# Tuning a minibinder against a Halorientalis CBS domain-containing protein

The target, from a Halorientalis tRNA nucleotidyltransferase (CCA-adding enzyme)/CBS domain-containing protein and possibly just one domain of it: MNVESDVPVRECMSTPVETVATETSLVEAAQTMRNASISALVVMSEPRSIVTSTDFVDAVAKERDVTSLSTADISTAVVTTVEPDLPLTQAAATMTRHDSSHLPVAEAGELVGMLSKTDLARYQED

The starting binder, 90 residues long: SSAKKRIAELLLKLQKGEITVEEFIERLEEIADEDISDEEREFVEFMIEFVKRRNKEGKLDPNKDIKQLGFAFWVKFGLDSSKEFFEENQ

A model of the two together, with the target as the first chain:
């Protein structure tokens, strides 16, 4: 385990979160992801959901017609968030426990960032 | 990078009927054997399996299926040429 395990999530997370409506088409959502160079979006459902680039690939793999789908059709409800001050090692453990590639970061009830396995990998390589 | 561009070109050629399904798979298998990223290899293997399955079932529709693969490729890798392919087929 690295000696710098006290590094907080806020130092490695992607900010700001990009959001889309539940009725946003997958085509439009993909454009948003590409324009912002990100792999996950927050869907403005209640409760909030996320959609990731892997969800898009999975939809194609399941032979769904992506031109007819919206973000609501493939998104996953946000159940677990972490706070920005949480140490990265604990965030990684949370990702493993939940078998997730992305972990929304919340502060005072508002989503403020997104931590991905890619973010963690980049930190470990420094 | 170079592998991503070649994949995008193969998708376009297959959609346009410039190569056969068999040629498409062969070219992808060659790319999978190269020194490419794990993410690239995983996507190439996904495409091979998708096309083989649809073709075996007699359901492969080059216009629709290749458009869907191009969409997934563009979302994952963002190569500008793959965006053009996707937008042309909207």
């Amino acid at each position: 385990m690295n000696v710098e395990s006290d590094v907080p999530v806020r130092e490695c997370m992607s900010t700001p979160v990009e959001t889309v409506a539940t009725e946003t088409s997958l085509v439009e959502a993909a454009q948003t992801m590409r324009n912002a160079s990100i792999s996950a979006l927050v869907v403005m459902s209640e409760p909030r959901s996320i959609v990731t680039s892997t969800d898009f690939v999975d939809a194609v793999a399941k032979e769904r017609d992506v031109t007819s789908l919206s973000t609501a059709d493939i998104s996953t409800a946000v159940v677990t968030t972490v706070e920005p001050d949480l140490p990265l090692t604990q965030a990684a453990a949370t990702m493993t426990r939940h078998d997730s590639s992305h972990l929304p970061v919340a502060e005072a009830g508002e989503l403020v960032g997104m931590l991905s396995k890619t973010d963690l990998a980049r930190y470990q390589e420094d | 990078s170079s592998a991503k561009k070649r994949i995008a070109e193969l998708l376009l050629k297959l959609q346009k009927g410039e190569i056969t399904v068999e040629e498409f798979i062969e070219r992808l298998e060659e790319i999978a054997d190269e020194d490419i990223s794990d993410e690239e290899r995983e996507f190439v293997e996904f495409m091979i399996e998708f096309v083989k399955r649809r073709n075996k079932e007699g359901k492969l529709d080059p216009n629709k299926d290749i458009k869907q693969l191009g969409f997934a490729f563009w979302v994952k890798f963002g190569l500008d040429s793959s965006k053009e392919f996707f937008e042309e087929n909207q």

The target's site combines a mostly nonpolar helical surface (V27, A30, M33, F56, V57, V60, A61) with a loop carrying E63, R64, D65 and V66. The binder meets it with helices 3 and 4. Structures and outcomes here are computed, and no affinity is measured.

Each trial alters the parent, the best design so far. Residues are the binder's unless called the target's.

## 1. F86->L

F86, in helix 4, rests on target V27. Would the binder be predicted to bind better or worse after F86->L?

Neither; it should be similar. Leucine makes no steady contact, so this one seems dispensable. The parent stays.

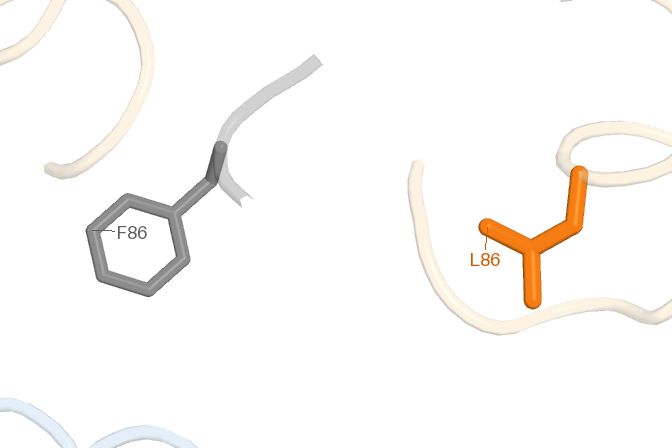
F86->L with the old binder laid onto the new pose, old side chain gray and new orange; target residues, blue in close-ups, are too distant to draw. In every panel, a dashed line is a polar contact in that particular model; the discussion ignores those that don't recur across predictions.

## 2. R53->M + K76->I

R53, in helix 3, forms a salt bridge with target E63 and hydrogen-bonds to target A61's backbone. K76, in helix 4, lies against target S53 and V57. What would you expect from R53->M + K76->I?

Expect weaker binding, and no change of parent. I76 keeps lysine's partners, but M53 only grazes target E63, and F43 and A72 leave target V57. Losing the salt bridge may matter, though neither swap is isolated.

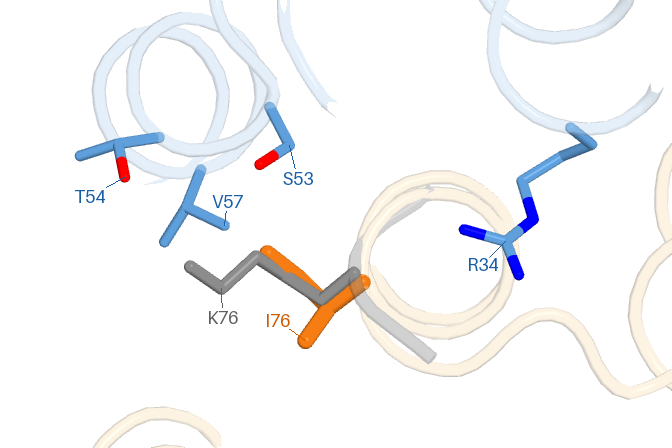
K76->I beside target R34, S53, T54 and V57.

## 3. V75->P

V75, in helix 4, packs against target A30, S53 and F56, and its backbone hydrogen-bonds to target R34. How does V75->P affect the bound state?

It is predicted to be strongly destabilised. Proline touches target A30, M33 and F56 but loses the hydrogen bond. Lacking an amide hydrogen, it probably distorts the helix too.

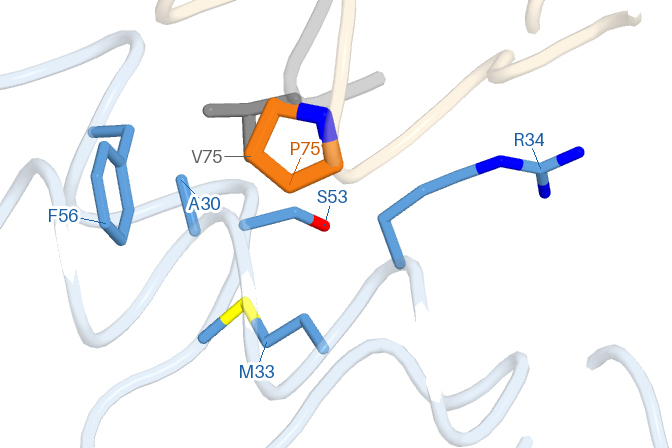
V75->P among target A30, M33, R34, S53 and F56.

## 4. F43->L + F71->I

F43, in helix 3, touches target V57. F71, in helix 4, covers target V27, A30, F56 and V66. Is F43->L + F71->I an improvement?

No, it is a predicted step backward. L43 has no steady partner, and I71 keeps only target F56 and V66. Isoleucine, branching close to the backbone, may lack the reach, but either swap could contribute.

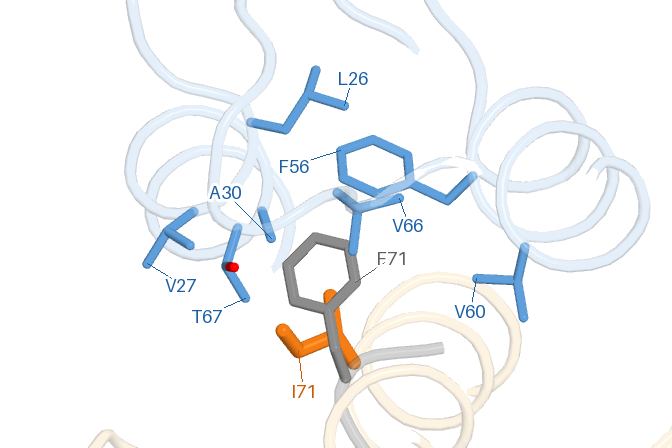
F71->I near target V27, A30, F56 and V66.

## 5. R54->D

R54, in helix 3, leans on target E63 and forms a salt bridge with it. Which is predicted to bind more strongly, R54->D or the parent?

The parent, by far. Aspartate puts a negative charge beside target E63, probably turning attraction into repulsion.

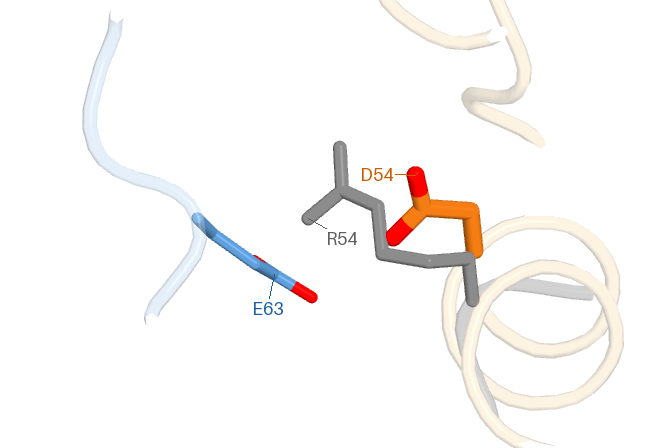
R54->D beside target E63.

## 6. F46->W

F46, in helix 3, sits against target V57, V60 and A61. Would binding be modelled as better or worse after F46->W?

Much worse. Tryptophan loses target V57, and R53 loses its hydrogen bond to target A61. The larger ring may not fit between the helices.

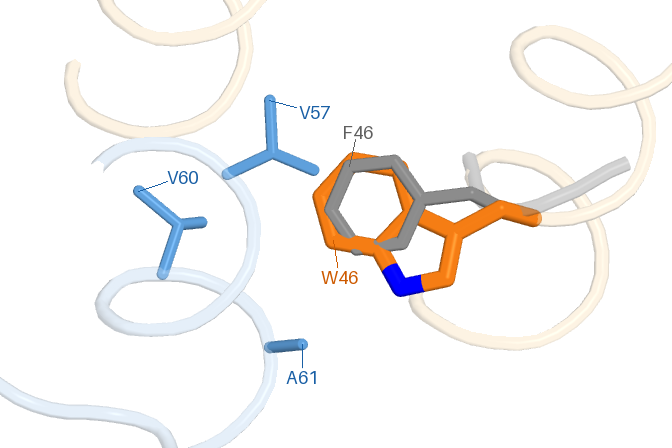
F46->W with target V57, V60 and A61.

## 7. F43->M

F43 packs against target V57. What would you expect from F43->M?

Expect roughly unchanged binding, so the parent stays. Methionine only brushes the valine, suggesting that this contact contributes little.

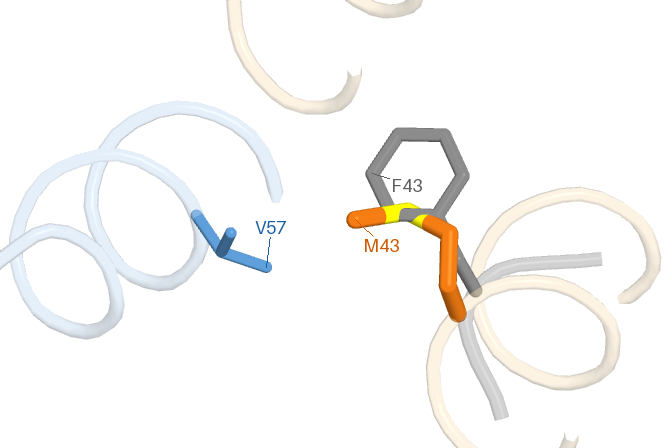
F43->M beside target V57.

## 8. Q68->M + F77->Y

In helix 4, Q68 touches target V60 and D65 and hydrogen-bonds to the backbone of target R64 and V66. F77 skims target R34. How does Q68->M + F77->Y affect the bound state?

It is destabilised in the model. Y77 still skims target R34, while M68 touches only target V66. Methionine cannot replace the amide's hydrogen bonds, a likely but unisolated cause.

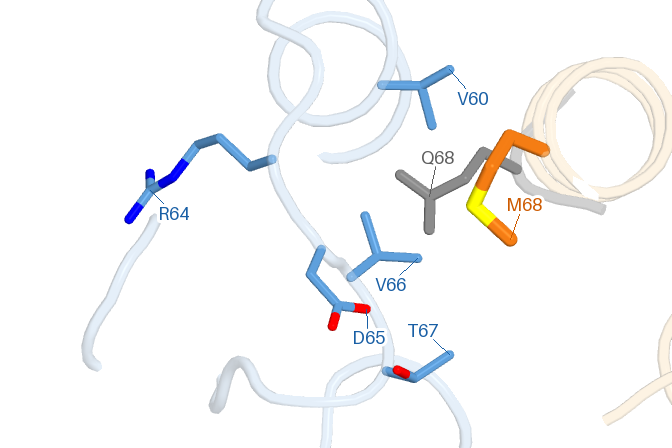
Q68->M near target V60, R64, D65 and V66.

## 9. K76->A

K76 lies along target S53 and V57. Is K76->A an improvement?

No, it is predicted to be a large step backward. Alanine makes no steady contact, so the lost packing of lysine's long chain may be part of the cost.

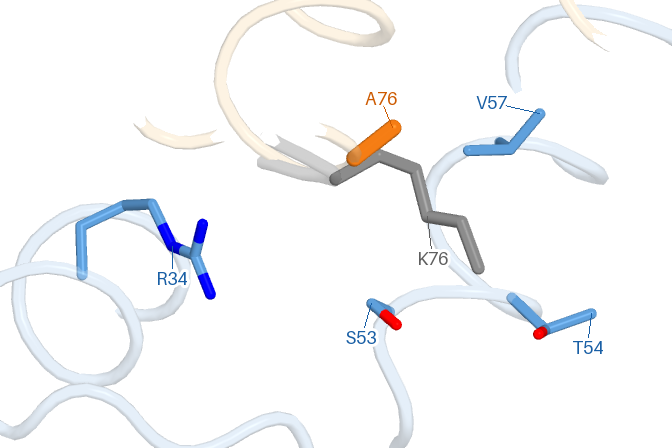
K76->A near target R34, S53, T54 and V57.

## 10. R53->K

R53 engages target E63 and the backbone of target A61. Which is predicted to bind more strongly, R53->K or the parent?

Neither; they look equivalent, and the parent stays. Lysine keeps the salt bridge without the hydrogen bond, suggesting that positive charge suffices.

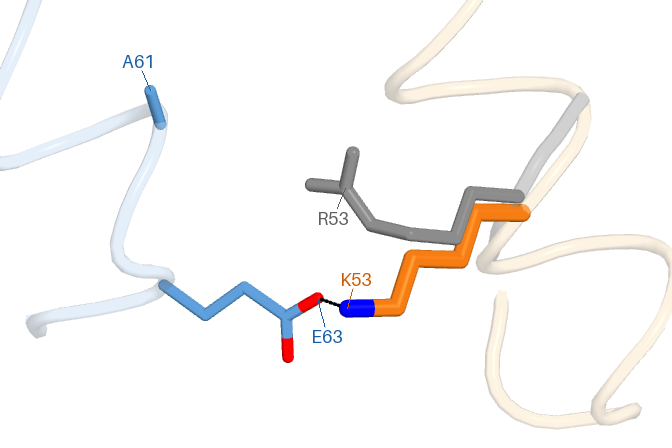
R53->K with target A61 and E63.

## 11. R54->S + A72->E

R54 pairs with target E63, and A72, in helix 4, sits against target V57 and V60. Would predicted binding be better or worse after R54->S + A72->E?

Far worse. The binder adopts a different pose, in which neither new residue holds a contact. A charged glutamate probably cannot settle against the valines, although the swaps are not separated.

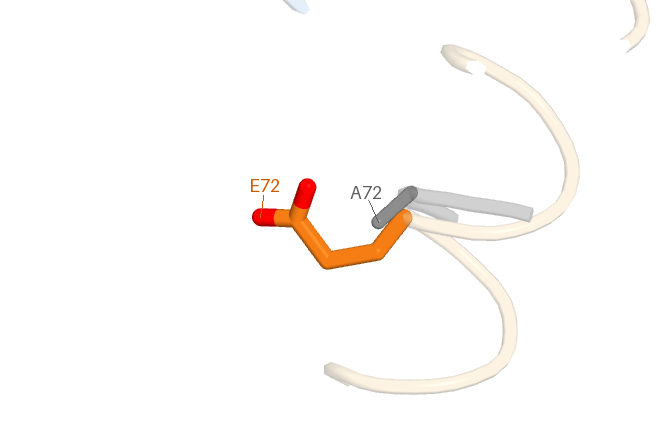
A72->E with the old binder laid onto the new pose; no target residue is near enough to draw.

## 12. K76->R

K76 contacts target S53 and V57. What would you expect from K76->R?

Expect weaker binding. Arginine keeps target V57 but loses target S53. Since the charge is unchanged, shape seems to matter here.

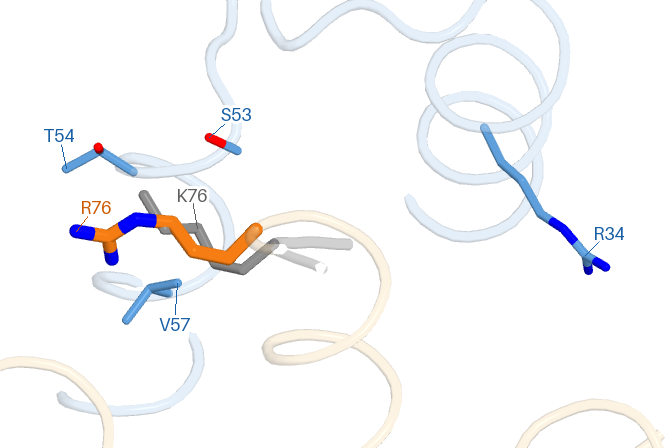
K76->R near target R34, S53, T54 and V57.

## 13. K76->L + F86->L

K76 rests on target S53 and V57, and F86 on target V27. How does K76->L + F86->L affect the bound state?

It is predicted to be destabilised. L76 retains only target V57, F43 loses that valine, and L86 has no steady partner. Because F86->L alone changes little, K76->L is the likelier cause.

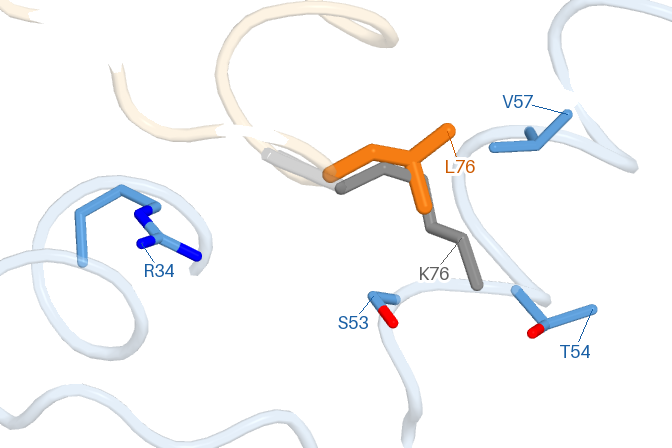
K76->L near target R34, S53, T54 and V57.

## 14. R54->T + K76->S

R54 bridges to target E63, while K76 packs against target S53 and V57. Is R54->T + K76->S an improvement?

No, it is predicted to be on par, and the parent stays. T54 has no steady contact, and S76 only grazes target R34 and V57. The contacts do not explain this tolerance, especially given K76->A. It does suggest that R54->D suffers more from repulsion than from the missing salt bridge.

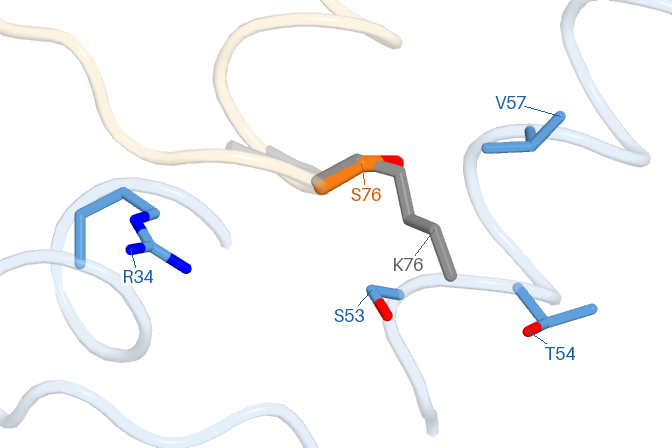
K76->S near target R34, S53, T54 and V57.

## 15. F46->M

F46 touches target V57, V60 and A61. Which is predicted to bind more strongly, F46->M or the parent?

The variant appears stronger and becomes the parent. Methionine keeps only target A61, while F50 gains contact with target E63. A slimmer, flexible side chain may let helix 3 settle better, consistent with tryptophan's poor showing.

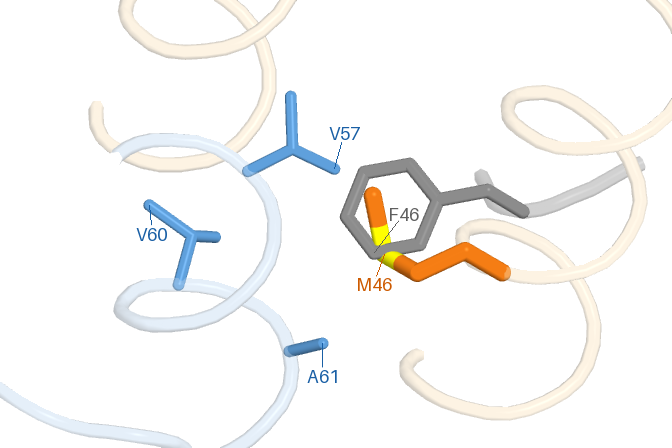
F46->M with target V57, V60 and A61.

## 16. Q68->N + V75->A

Q68 hydrogen-bonds to the backbone of target R64 and V66. V75 contacts target A30, R34, S53 and F56. Would modelled binding be better or worse after Q68->N + V75->A?

Worse, so the parent stays. N68 hydrogen-bonds to target D65 and the backbone of target V66, but A75 touches only target F56. The lost packing at 75 is a plausible cause.

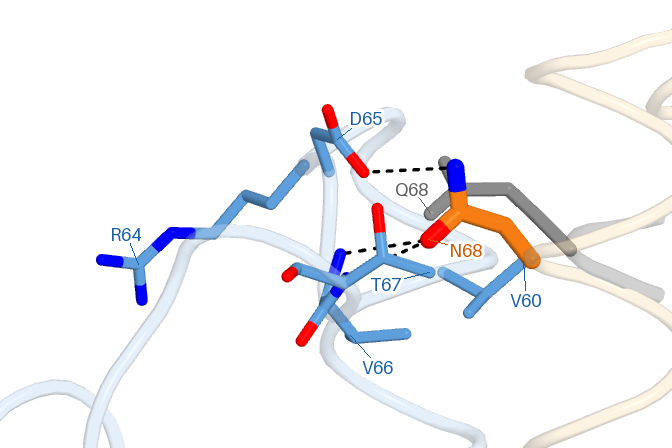
Q68->N near target V60, R64, D65 and V66.

## 17. W74->Y + V75->A

W74, in helix 4, lies over target A30, Q31 and R34, and V75 reaches target A30, R34, S53 and F56. What would you expect from W74->Y + V75->A?

Expect weaker binding. Tyrosine keeps tryptophan's partners, whereas alanine again retains only target F56. That hints at alanine being too small, though it is never tried alone.

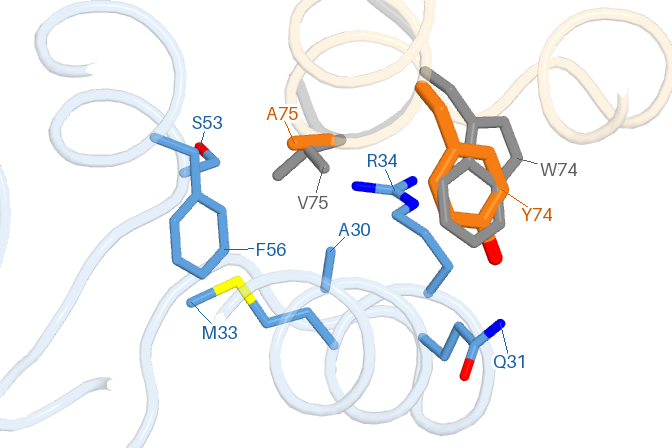
W74->Y + V75->A among target A30, Q31, M33, R34, S53 and F56.

## 18. Q68->N + F71->L

Q68 grips the target's R64 to V66 loop, and F71 covers target V27, A30, F56 and V66. How does Q68->N + F71->L affect the bound state?

It is predicted to be stabilised, and this becomes the parent. N68 hydrogen-bonds to target D65 and the backbone of target V66, and L71 keeps all of phenylalanine's partners. A72 gains target F56, and V75 gains target M33. The smaller side chains may seat helix 4 more closely, but neither earns the credit alone.

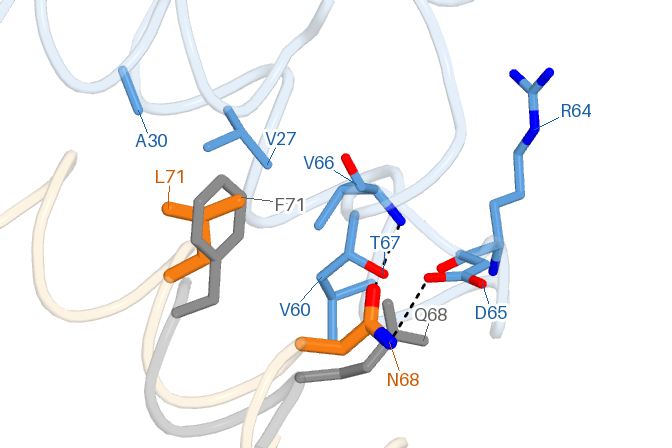
Q68->N + F71->L near target V27, A30, V60, D65 and V66.

## 19. V75->H + L79->F

V75 now packs against target A30, M33, S53 and F56. L79, also in helix 4, touches target S37, I38 and S39. Is V75->H + L79->F an improvement?

No, it is a large predicted step backward. H75 adds hydrogen bonds to target S53 and the backbone of target A30, but F79 has no steady contact, and N68 and L71 stop packing against target V66. Either bulkier side chain might displace the helix.

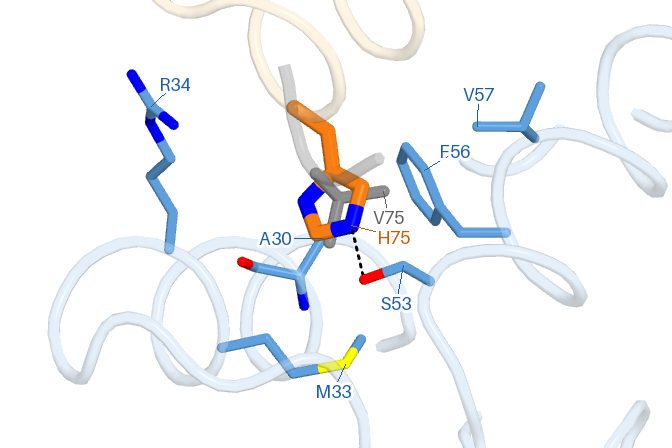
V75->H among target A30, M33, S53 and F56.

## What this target wants

The best design comes from trial 18 and carries F46->M + Q68->N + F71->L. It is predicted to bind far better than the start, with a confidently modelled interface.

Its sequence: SSAKKRIAELLLKLQKGEITVEEFIERLEEIADEDISDEEREFVEMMIEFVKRRNKEGKLDPNKDIKNLGLAFWVKFGLDSSKEFFEENQ

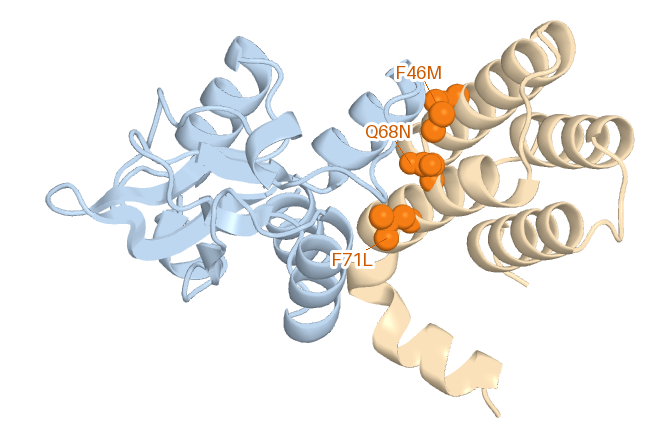
The final complex, target pale blue and binder pale orange, with side chains that differ from the start as orange spheres.

The predictions favor modestly sized nonpolar side chains along helix 4: L71, A72 and V75 against the surface around target F56, and L79 against the target's S37 to S39 loop. They favor an amide at 68 that hydrogen-bonds to the loop at target D65 and V66, with asparagine best when paired with L71. Lysine is the safest choice at 76, where it packs against target S53 and V57 and, in the final model, hydrogen-bonds to target T54.

On helix 3, they favor flexible methionine at 46 and a positive charge at 53 facing target E63. Positions 43 and 86 appear forgiving.

They disfavor negative charge at 54, tryptophan at 46, proline at 75, and alanine or arginine at 76. Paired swaps also caution against glutamate at 72, alanine or histidine at 75, and phenylalanine at 79.